Scientist: One methionine on the target, a SWIM-type domain-containing protein from Clostridium, touches all three binding loops of the starting nanobody.

The target sequence is: MKYDDFPYYLKYNNEEIQCHVFRWDNTLRAKCKYKNTLVECTCSYRKYLKDMSIIETMIKRHLKTIDEKGEEFYQHYKLKELMEILKS

The starting nanobody is: QVQLQESGGGLVQAGGSLRLSCAASGSRIPIYEMGWYRQAPGKEREFVAAITVDGNTNYADSVKGRFTISRDNAKNTVYLQMNSLKPEDTAVYYCAVRYSVSSERRYWGQGTQVTVSS

A model of the two together, with the target as the first chain:
Amino acid sequence: MKYDDFPYYLKYNNEEIQCHVFRWDNTLRAKCKYKNTLVECTCSYRKYLKDMSIIETMIKRHLKTIDEKGEEFYQHYKLKELMEILKS
Amino acid sequence: QVQLQESGGGLVQAGGSLRLSCAASGSRIPIYEMGWYRQAPGKEREFVAAITVDGNTNYADSVKGRFTISRDNAKNTVYLQMNSLKPEDTAVYYCAVRYSVSSERRYWGQGTQVTVSS
């Protein structure tokens, strides 16, 4: 049962960011700690096989938001997104 | 954690052939690059061959035309077919994998001995 995650490193602004990546069926999920914030992204395994940079691209968008807007803004935005999902 | 297990090493006469295998287990994440490095006694570890998930290959000049790298993506396994072996190919061969397109960090196997007698 134990092969669900491993350390995954990506380069962002001359910094190596440590993530943990999981695969389940057709889903890849990445969890990265950046500063004091947990960043989480998912993508399709099949799409990842066609362009293995997509998960890093998605993660970097989140890191850039934290850099530009701050961690508090980023966390608030994530909460707002969750509340929109729950309204339906 | 990923675990790498090399196999297929051994003793062979010069001019002979060996096929090395390295299976990655403990992770279902596709590996971007798999490859082989080797280290002879008293020397630094040197690059031998690598293959990306897309099938792009790269070889050290000293092995071009004699060694062929291949991979089975479904099994996360890399193979090194070594033909026309020379005593100079004697070394411990290490499997190495890299998951990230952007980072050079690699995970290493424990190594398998290849000995080529004259």

What surrounds that methionine?

Colleague: It is the target's Met52, in a loop near the helical Tyr45, Tyr48 and Leu49, which the binder's CDR1 covers. CDR3 reaches target Tyr8, Tyr9, Glu16 and Glu56. Numbering is sequential along each chain, not an antibody scheme. All structures and outcomes here are computed, and none has been tested experimentally.

Scientist: Call the best binder so far the reference. What does R105D in CDR3 do?

Colleague: By the model, this candidate is less likely to bind. Binder Arg105 lies against target Tyr9 and forms a salt bridge with target Glu16. Aspartate would put like charges together, which may be why no reliable pose emerges.

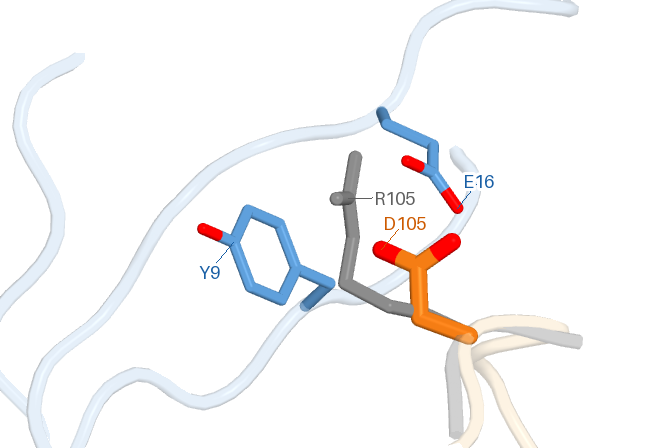
R105D, overlaid on the reference pose near target Tyr9 and Glu16, with the old side chain gray, the new one orange and target residues blue. Dashes in these pictures mark polar contacts in a single prediction; a bond that most other predictions lack is treated as absent in the text.

Scientist: And S102Q with Y107L, both in CDR3?

Colleague: Binding becomes less likely, by the model, and the pose is uncertain. Binder Ser102 hydrogen-bonds to the target's Lys11 backbone and Glu56, and binder Tyr107 to the target's Pro7 backbone. Glutamine may be too long, and leucine has no hydroxyl; either could matter.

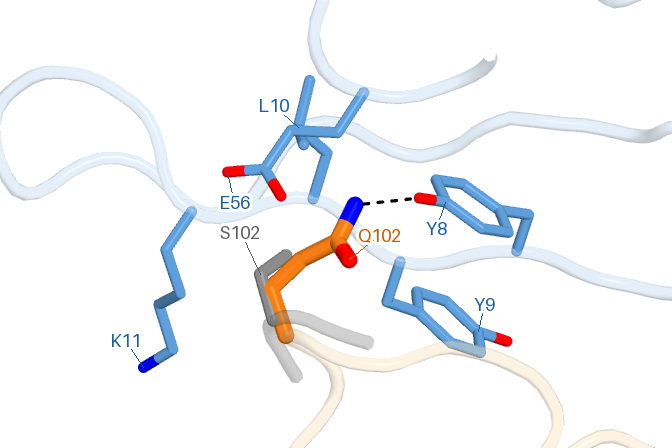
S102Q beside target Tyr9, Lys11 and Glu56.

Scientist: What about I29T in CDR1 with S102E?

Colleague: The model rates it less likely to bind and cannot place it reliably. Binder Ile29 touches target Phe6, Val21, Phe22 and Arg23. Threonine offers less nonpolar surface, while the new glutamate could repel target Glu56. Their effects cannot be separated.

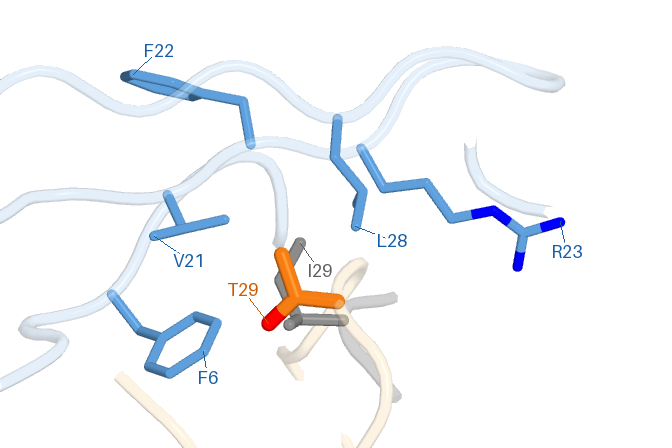
I29T, overlaid on the reference pose, near target Phe6, Val21, Phe22 and Arg23.

Scientist: Suppose we take S102G with R105H.

Colleague: That candidate is less likely to bind, by the model, with no dependable pose. Glycine removes the serine hydroxyl, and histidine, short and mostly neutral, is probably a poor stand-in for arginine opposite target Glu16.

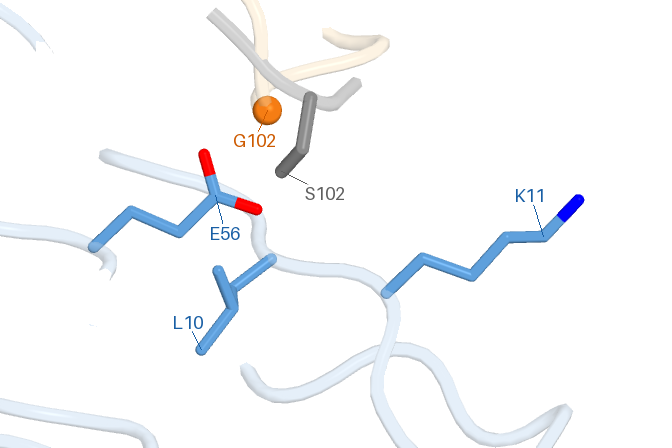
S102G with target Leu10, Lys11 and Glu56.

Scientist: How do S100D and R105S fare in the same loop?

Colleague: The predicted chance of binding falls, and the placement is unresolved. Binder Ser100 sits against target Tyr8 and hydrogen-bonds to the target's Tyr9 backbone and Glu56. Aspartate would crowd that glutamate with negative charge, while serine at 105 cannot form the salt bridge.

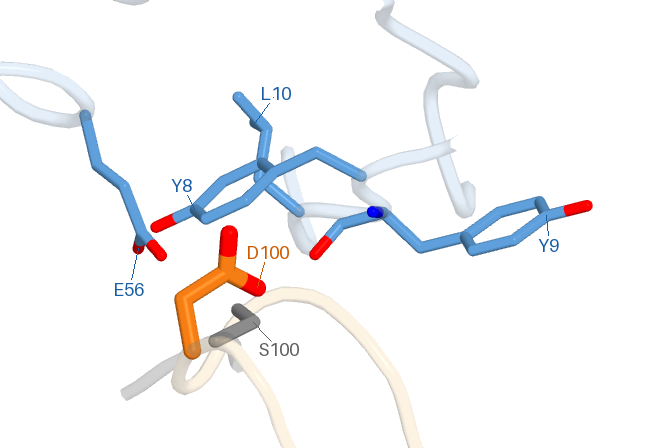
S100D, overlaid on the reference pose, near target Tyr8, Tyr9 and Glu56.

Scientist: What happens with R28T and P30I in CDR1?

Colleague: This candidate is more likely to bind, by the model, and becomes the reference. Binder Arg28 lies against target Arg23, positive beside positive. Thr28 instead touches target Asp4 and hydrogen-bonds through its backbone to Asp4 and Arg23.

Binder Ile30 keeps proline's contacts with target Leu49 and Met52, loses Tyr48, and now meets Tyr45 through a backbone hydrogen bond. Charge relief and the new bonds may both contribute.

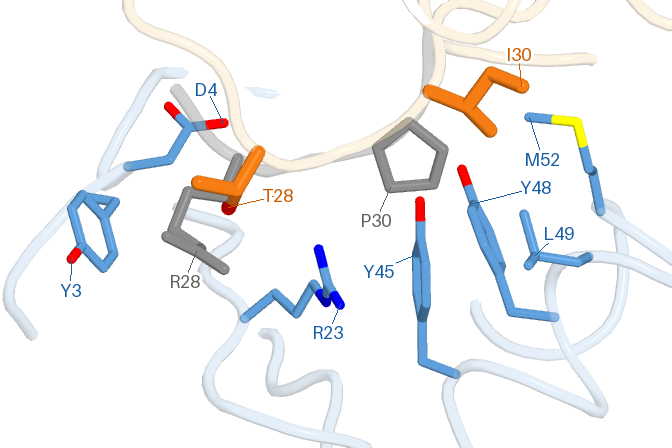
P30I and R28T among target Asp4, Arg23, Tyr45, Leu49 and Met52.

Scientist: From there, what about T28G with N56S in CDR2?

Colleague: The model finds it more likely to bind, so both substitutions carry forward. Binder Gly28 gives up target Asp4 but keeps the backbone bond to Arg23, and binder Val2 and Ser27 now reach target Phe6. Glycine's flexibility may let the loop settle. Binder position 56 makes no lasting contact either way, though its share is unknown.

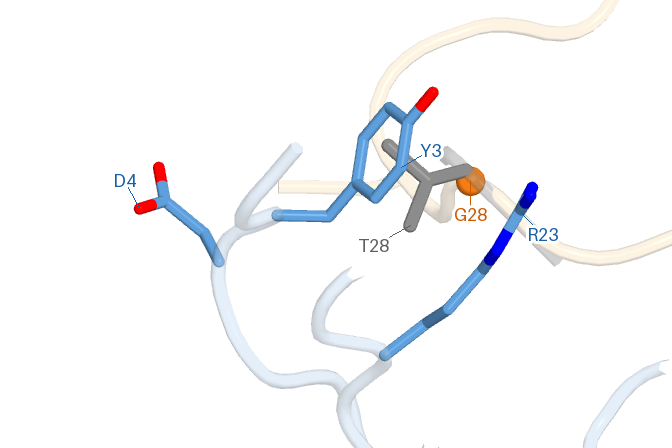
T28G near target Tyr3, Asp4 and Arg23.

Scientist: And I30F in CDR1?

Colleague: It is far less likely to bind, by the model. Binder Phe30 retains only target Leu49, losing Met52 and the bond to Tyr45, and neighboring Ile29 loses target Arg23. The rigid ring seems too bulky for this spot against the helix.

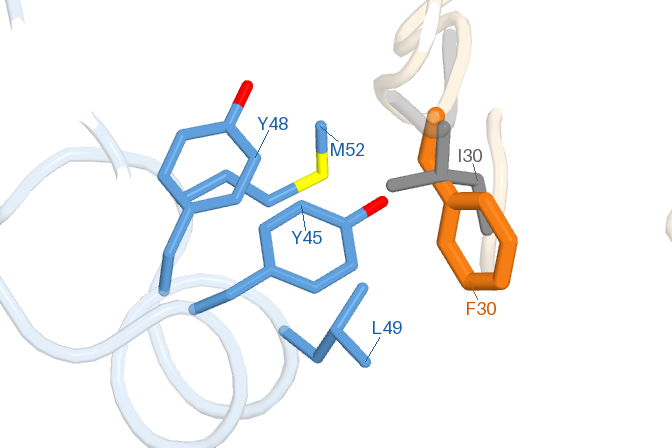
I30F beside target Tyr45, Tyr48, Leu49 and Met52.

Scientist: What comes of I31G in CDR1 with S103N in CDR3?

Colleague: Binding is predicted to be much less likely, with no convincing pose. Binder Ile31 only grazes target Met52, whereas Ser103 touches target Tyr9 and Leu10 and hydrogen-bonds to Glu16. Asparagine might fit badly there, or glycine might loosen CDR1.

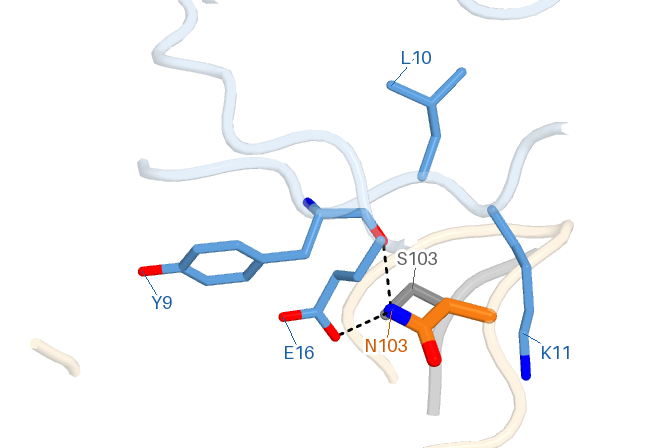
S103N with target Tyr9, Leu10, Lys11 and Glu16.

Scientist: How about Y32T in CDR1 with R105Y?

Colleague: By the model, that is far less likely to bind, and its position stays uncertain. Binder Tyr32 rests against target Met52, a favorable pairing of ring and sulfur that threonine cannot offer. Tyrosine at 105 might still touch target Tyr9, but has no positive charge for Glu16.

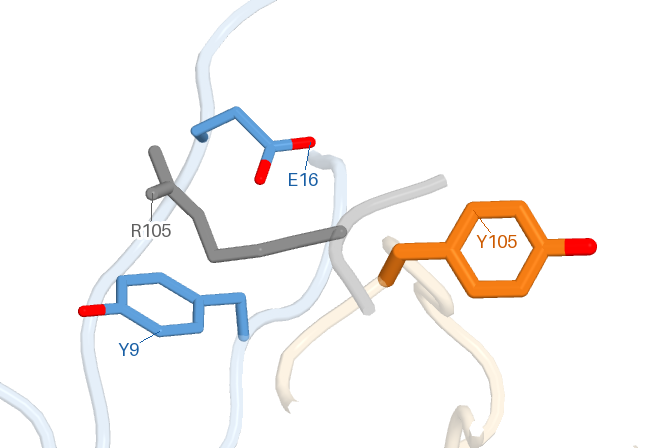
R105Y, overlaid on the reference pose, near target Tyr9 and Glu16.

Scientist: What does I29L do in CDR1?

Colleague: The candidate is about as likely to bind, by the model, so the reference stays. Leucine keeps target Phe6 and Tyr48 and trades Arg23 and Tyr45 for Tyr8, Val21 and Leu28. The backbone bond of binder Gly28 moves to target Tyr45, that of Ile30 moves to Tyr48, and binder Val53 loses target Met52. Gains and losses apparently cancel.

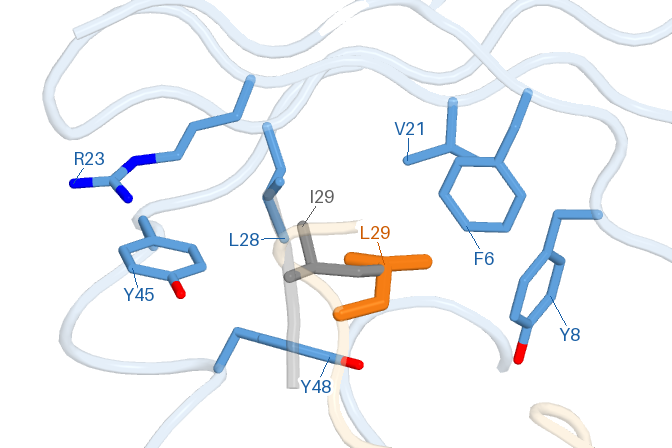
I29L among target Phe6, Tyr8, Val21, Leu28 and Tyr48.

Scientist: And I30P, restoring the starting residue?

Colleague: The model makes it less likely to bind. Binder Pro30 touches target Tyr45, Tyr48, Leu49 and Met52, while Ile29 exchanges target Arg23 for Tyr8 and Val21. The backbone bond to Tyr45 disappears. Proline lacks an amide hydrogen and restricts the backbone, which may be costly in this arrangement.

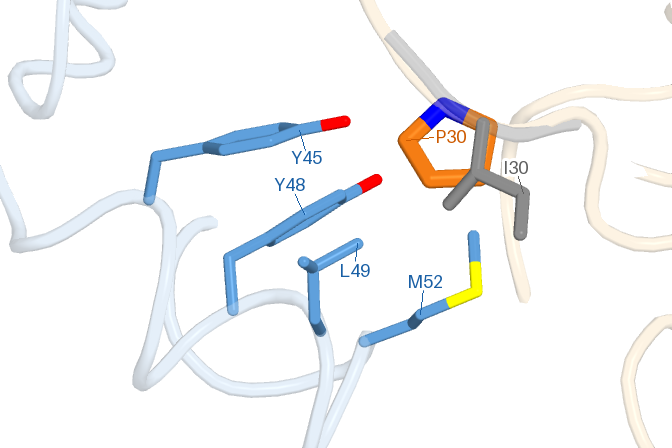
I30P against target Tyr45, Tyr48, Leu49 and Met52.

Scientist: What about Y99L in CDR3?

Colleague: Binding is far less likely, by the model, and no trustworthy pose remains. Binder Tyr99 nestles against target Phe6 and Tyr8. Leucine is hydrophobic too, so the result suggests that tyrosine's flat ring, reach or hydroxyl matters here.

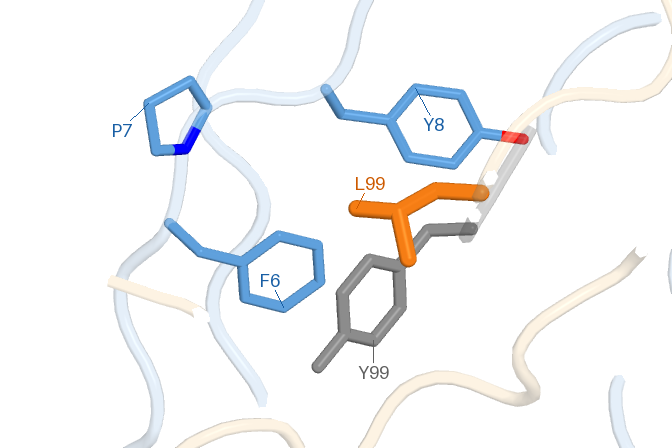
Y99L near target Phe6, Pro7 and Tyr8.

Scientist: Consider S102W with R105H.

Colleague: The model judges this much less likely to bind and settles on no pose. Binder Ser102 fits between target Lys11 and Glu56, bonding to both, and tryptophan is probably too large for that space. Histidine also puts the salt bridge to target Glu16 at risk.

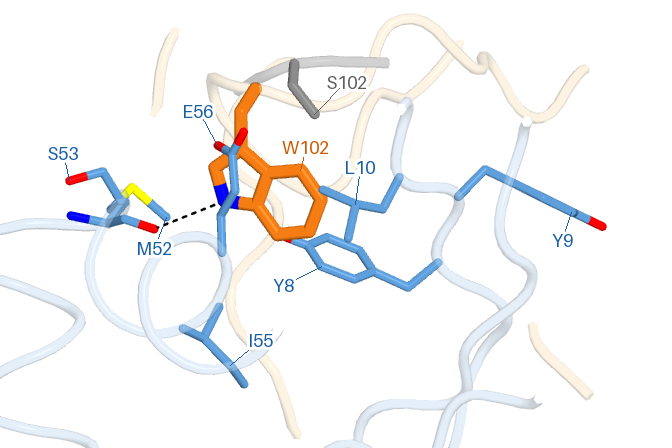
S102W near target Tyr9, Leu10, Met52 and Glu56.

Scientist: And S27R in CDR1 with Y99S?

Colleague: That candidate is far less likely to bind, by the model, with its placement unclear. Both original residues touch target Phe6. Removing the ring at 99 fits the leucine result, although the long, charged arginine could also interfere.

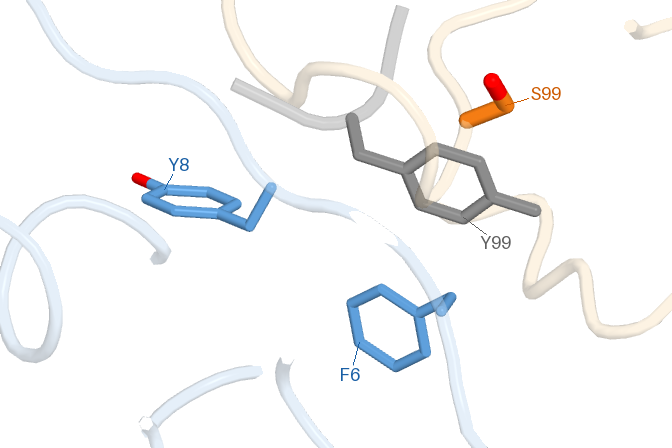
Y99S beside target Phe6 and Tyr8.

Scientist: How do G28Y in CDR1 and S100Y in CDR3 turn out?

Colleague: The predicted likelihood of binding drops sharply, and the pose is unreliable. Binder Gly28 bonds to target Arg23, and Ser100 to the target's Tyr9 backbone and Glu56. Both small residues approach closely, so either ring could hold the partners apart.

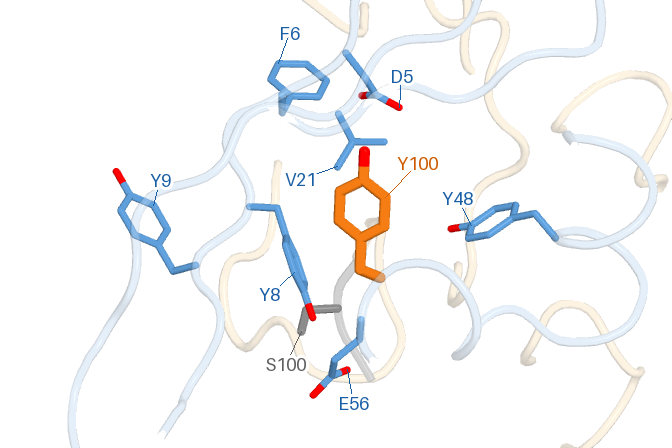
S100Y among target Phe6, Tyr8, Tyr9 and Glu56.

Scientist: What does I29Y do in CDR1?

Colleague: It is more likely to bind, by the model, and becomes the reference. The pose shifts: binder Tyr29 lies against target His20 and Phe22, leaving isoleucine's partners Phe6, Arg23, Tyr45 and Tyr48. Binder Val2 and Ser27 also leave target Phe6.

Binder Gly28 and Ile30 now form backbone-to-backbone hydrogen bonds with target Arg23 and Val21, respectively. This pairing along a target strand may explain the gain better than the ring's own contacts.

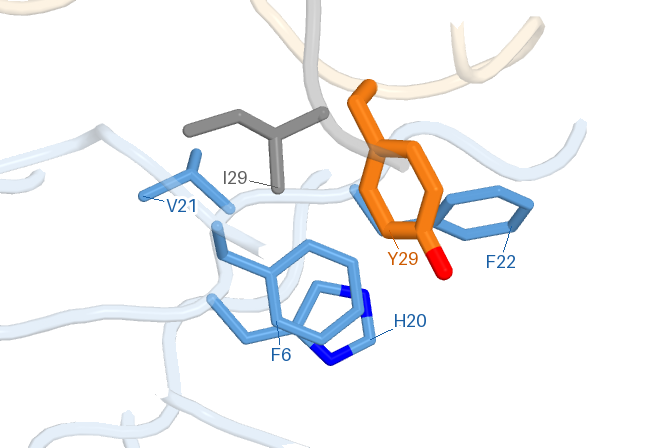
I29Y near target Phe6, His20, Val21 and Phe22, with the old binder overlaid on the new pose.

Scientist: What about Y29S with I30P in that loop?

Colleague: By the model, the pair is more likely to bind, and both carry forward. Binder Ser29 touches target Val21 in place of His20 and Phe22. Pro30 loses the bond and contact with Val21, keeps target Leu28, Tyr45 and Tyr48, and adds Arg23.

At the binder's N-terminus, Gln1 gains target Lys2 and Tyr3, and Val2 pairs its backbone with Tyr3. Proline alone is unfavorable in the earlier pose, so its value seems to depend on its surroundings, though neither substitution is isolated here.

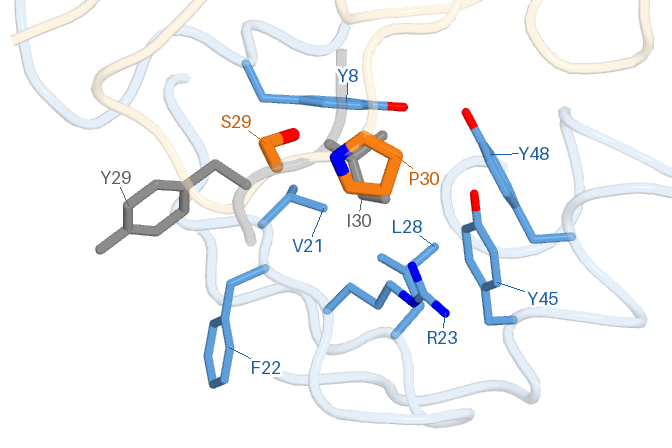
I30P and Y29S among target Val21, Arg23, Leu28, Tyr45 and Tyr48.

Scientist: And D54N in CDR2 with Y99A?

Colleague: The model finds binding far less likely and gives no firm pose. Binder Asp54 touches target Met52, and Tyr99 now lies against target Pro7 and Tyr8. Asparagine keeps the size but drops the charge, while alanine removes the ring. The other results at 99 point toward the ring, without clearing D54N.

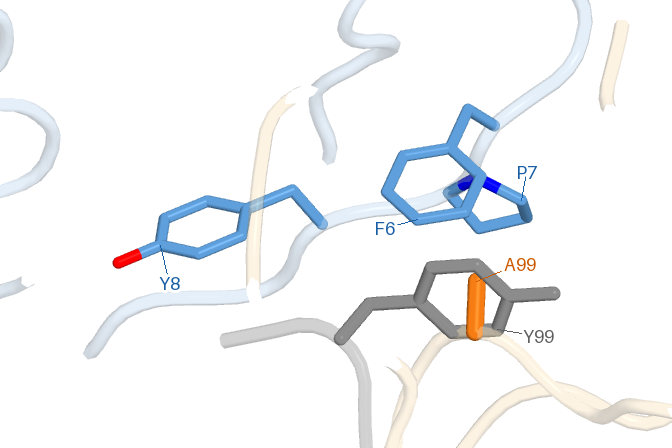
Y99A near target Phe6, Pro7 and Tyr8.

Scientist: Which design is best overall?

Colleague: The reference from Y29S with I30P. By the model it is far more likely to bind than the start, with a confidently predicted interface. Its net substitutions are R28G, I29S and N56S.

Its sequence is: QVQLQESGGGLVQAGGSLRLSCAASGSGSPIYEMGWYRQAPGKEREFVAAITVDGSTNYADSVKGRFTISRDNAKNTVYLQMNSLKPEDTAVYYCAVRYSVSSERRYWGQGTQVTVSS

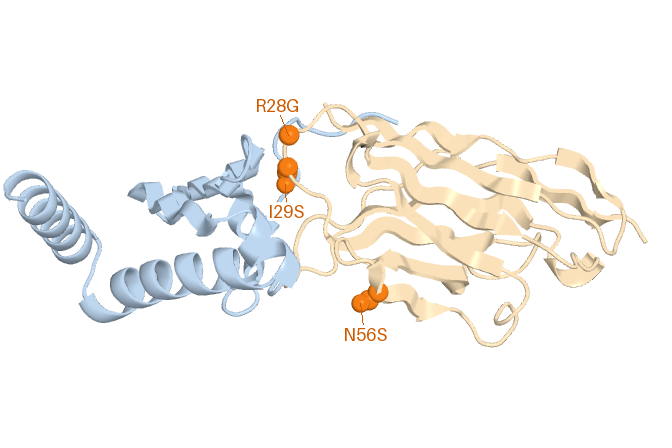
The whole final complex, with the target pale blue, the binder pale orange and side chains that differ from the start as orange spheres.

Scientist: So what does this target want from a binder?

Colleague: The predictions favor keeping CDR3 intact. That means tyrosine at 99 against target Pro7 and Tyr8, small hydroxyl side chains at 100 and 102 for target Glu56 and at 103 for Glu16, and arginine at 105 for the salt bridge. Binder Tyr107 bonds to the target's Pro7 backbone, while Tyr32, Val53, Asp54 and Val101 surround target Met52. Only 99 and 105 are changed alone, so the evidence is firmest there.

In CDR1, the model favors a close backbone approach, with glycine at 28 pairing with target Arg23 and a compact nonpolar residue at 30 against the target's helix. Position 29 accepts quite different side chains as the pose adjusts, and the binder's N-terminus adds backbone pairing with target Tyr3 and Asp4.

The predictions argue against acidic side chains facing target Glu16 or Glu56, bulky replacements for the CDR3 serines, phenylalanine at 30, and giving up the tyrosine at 99.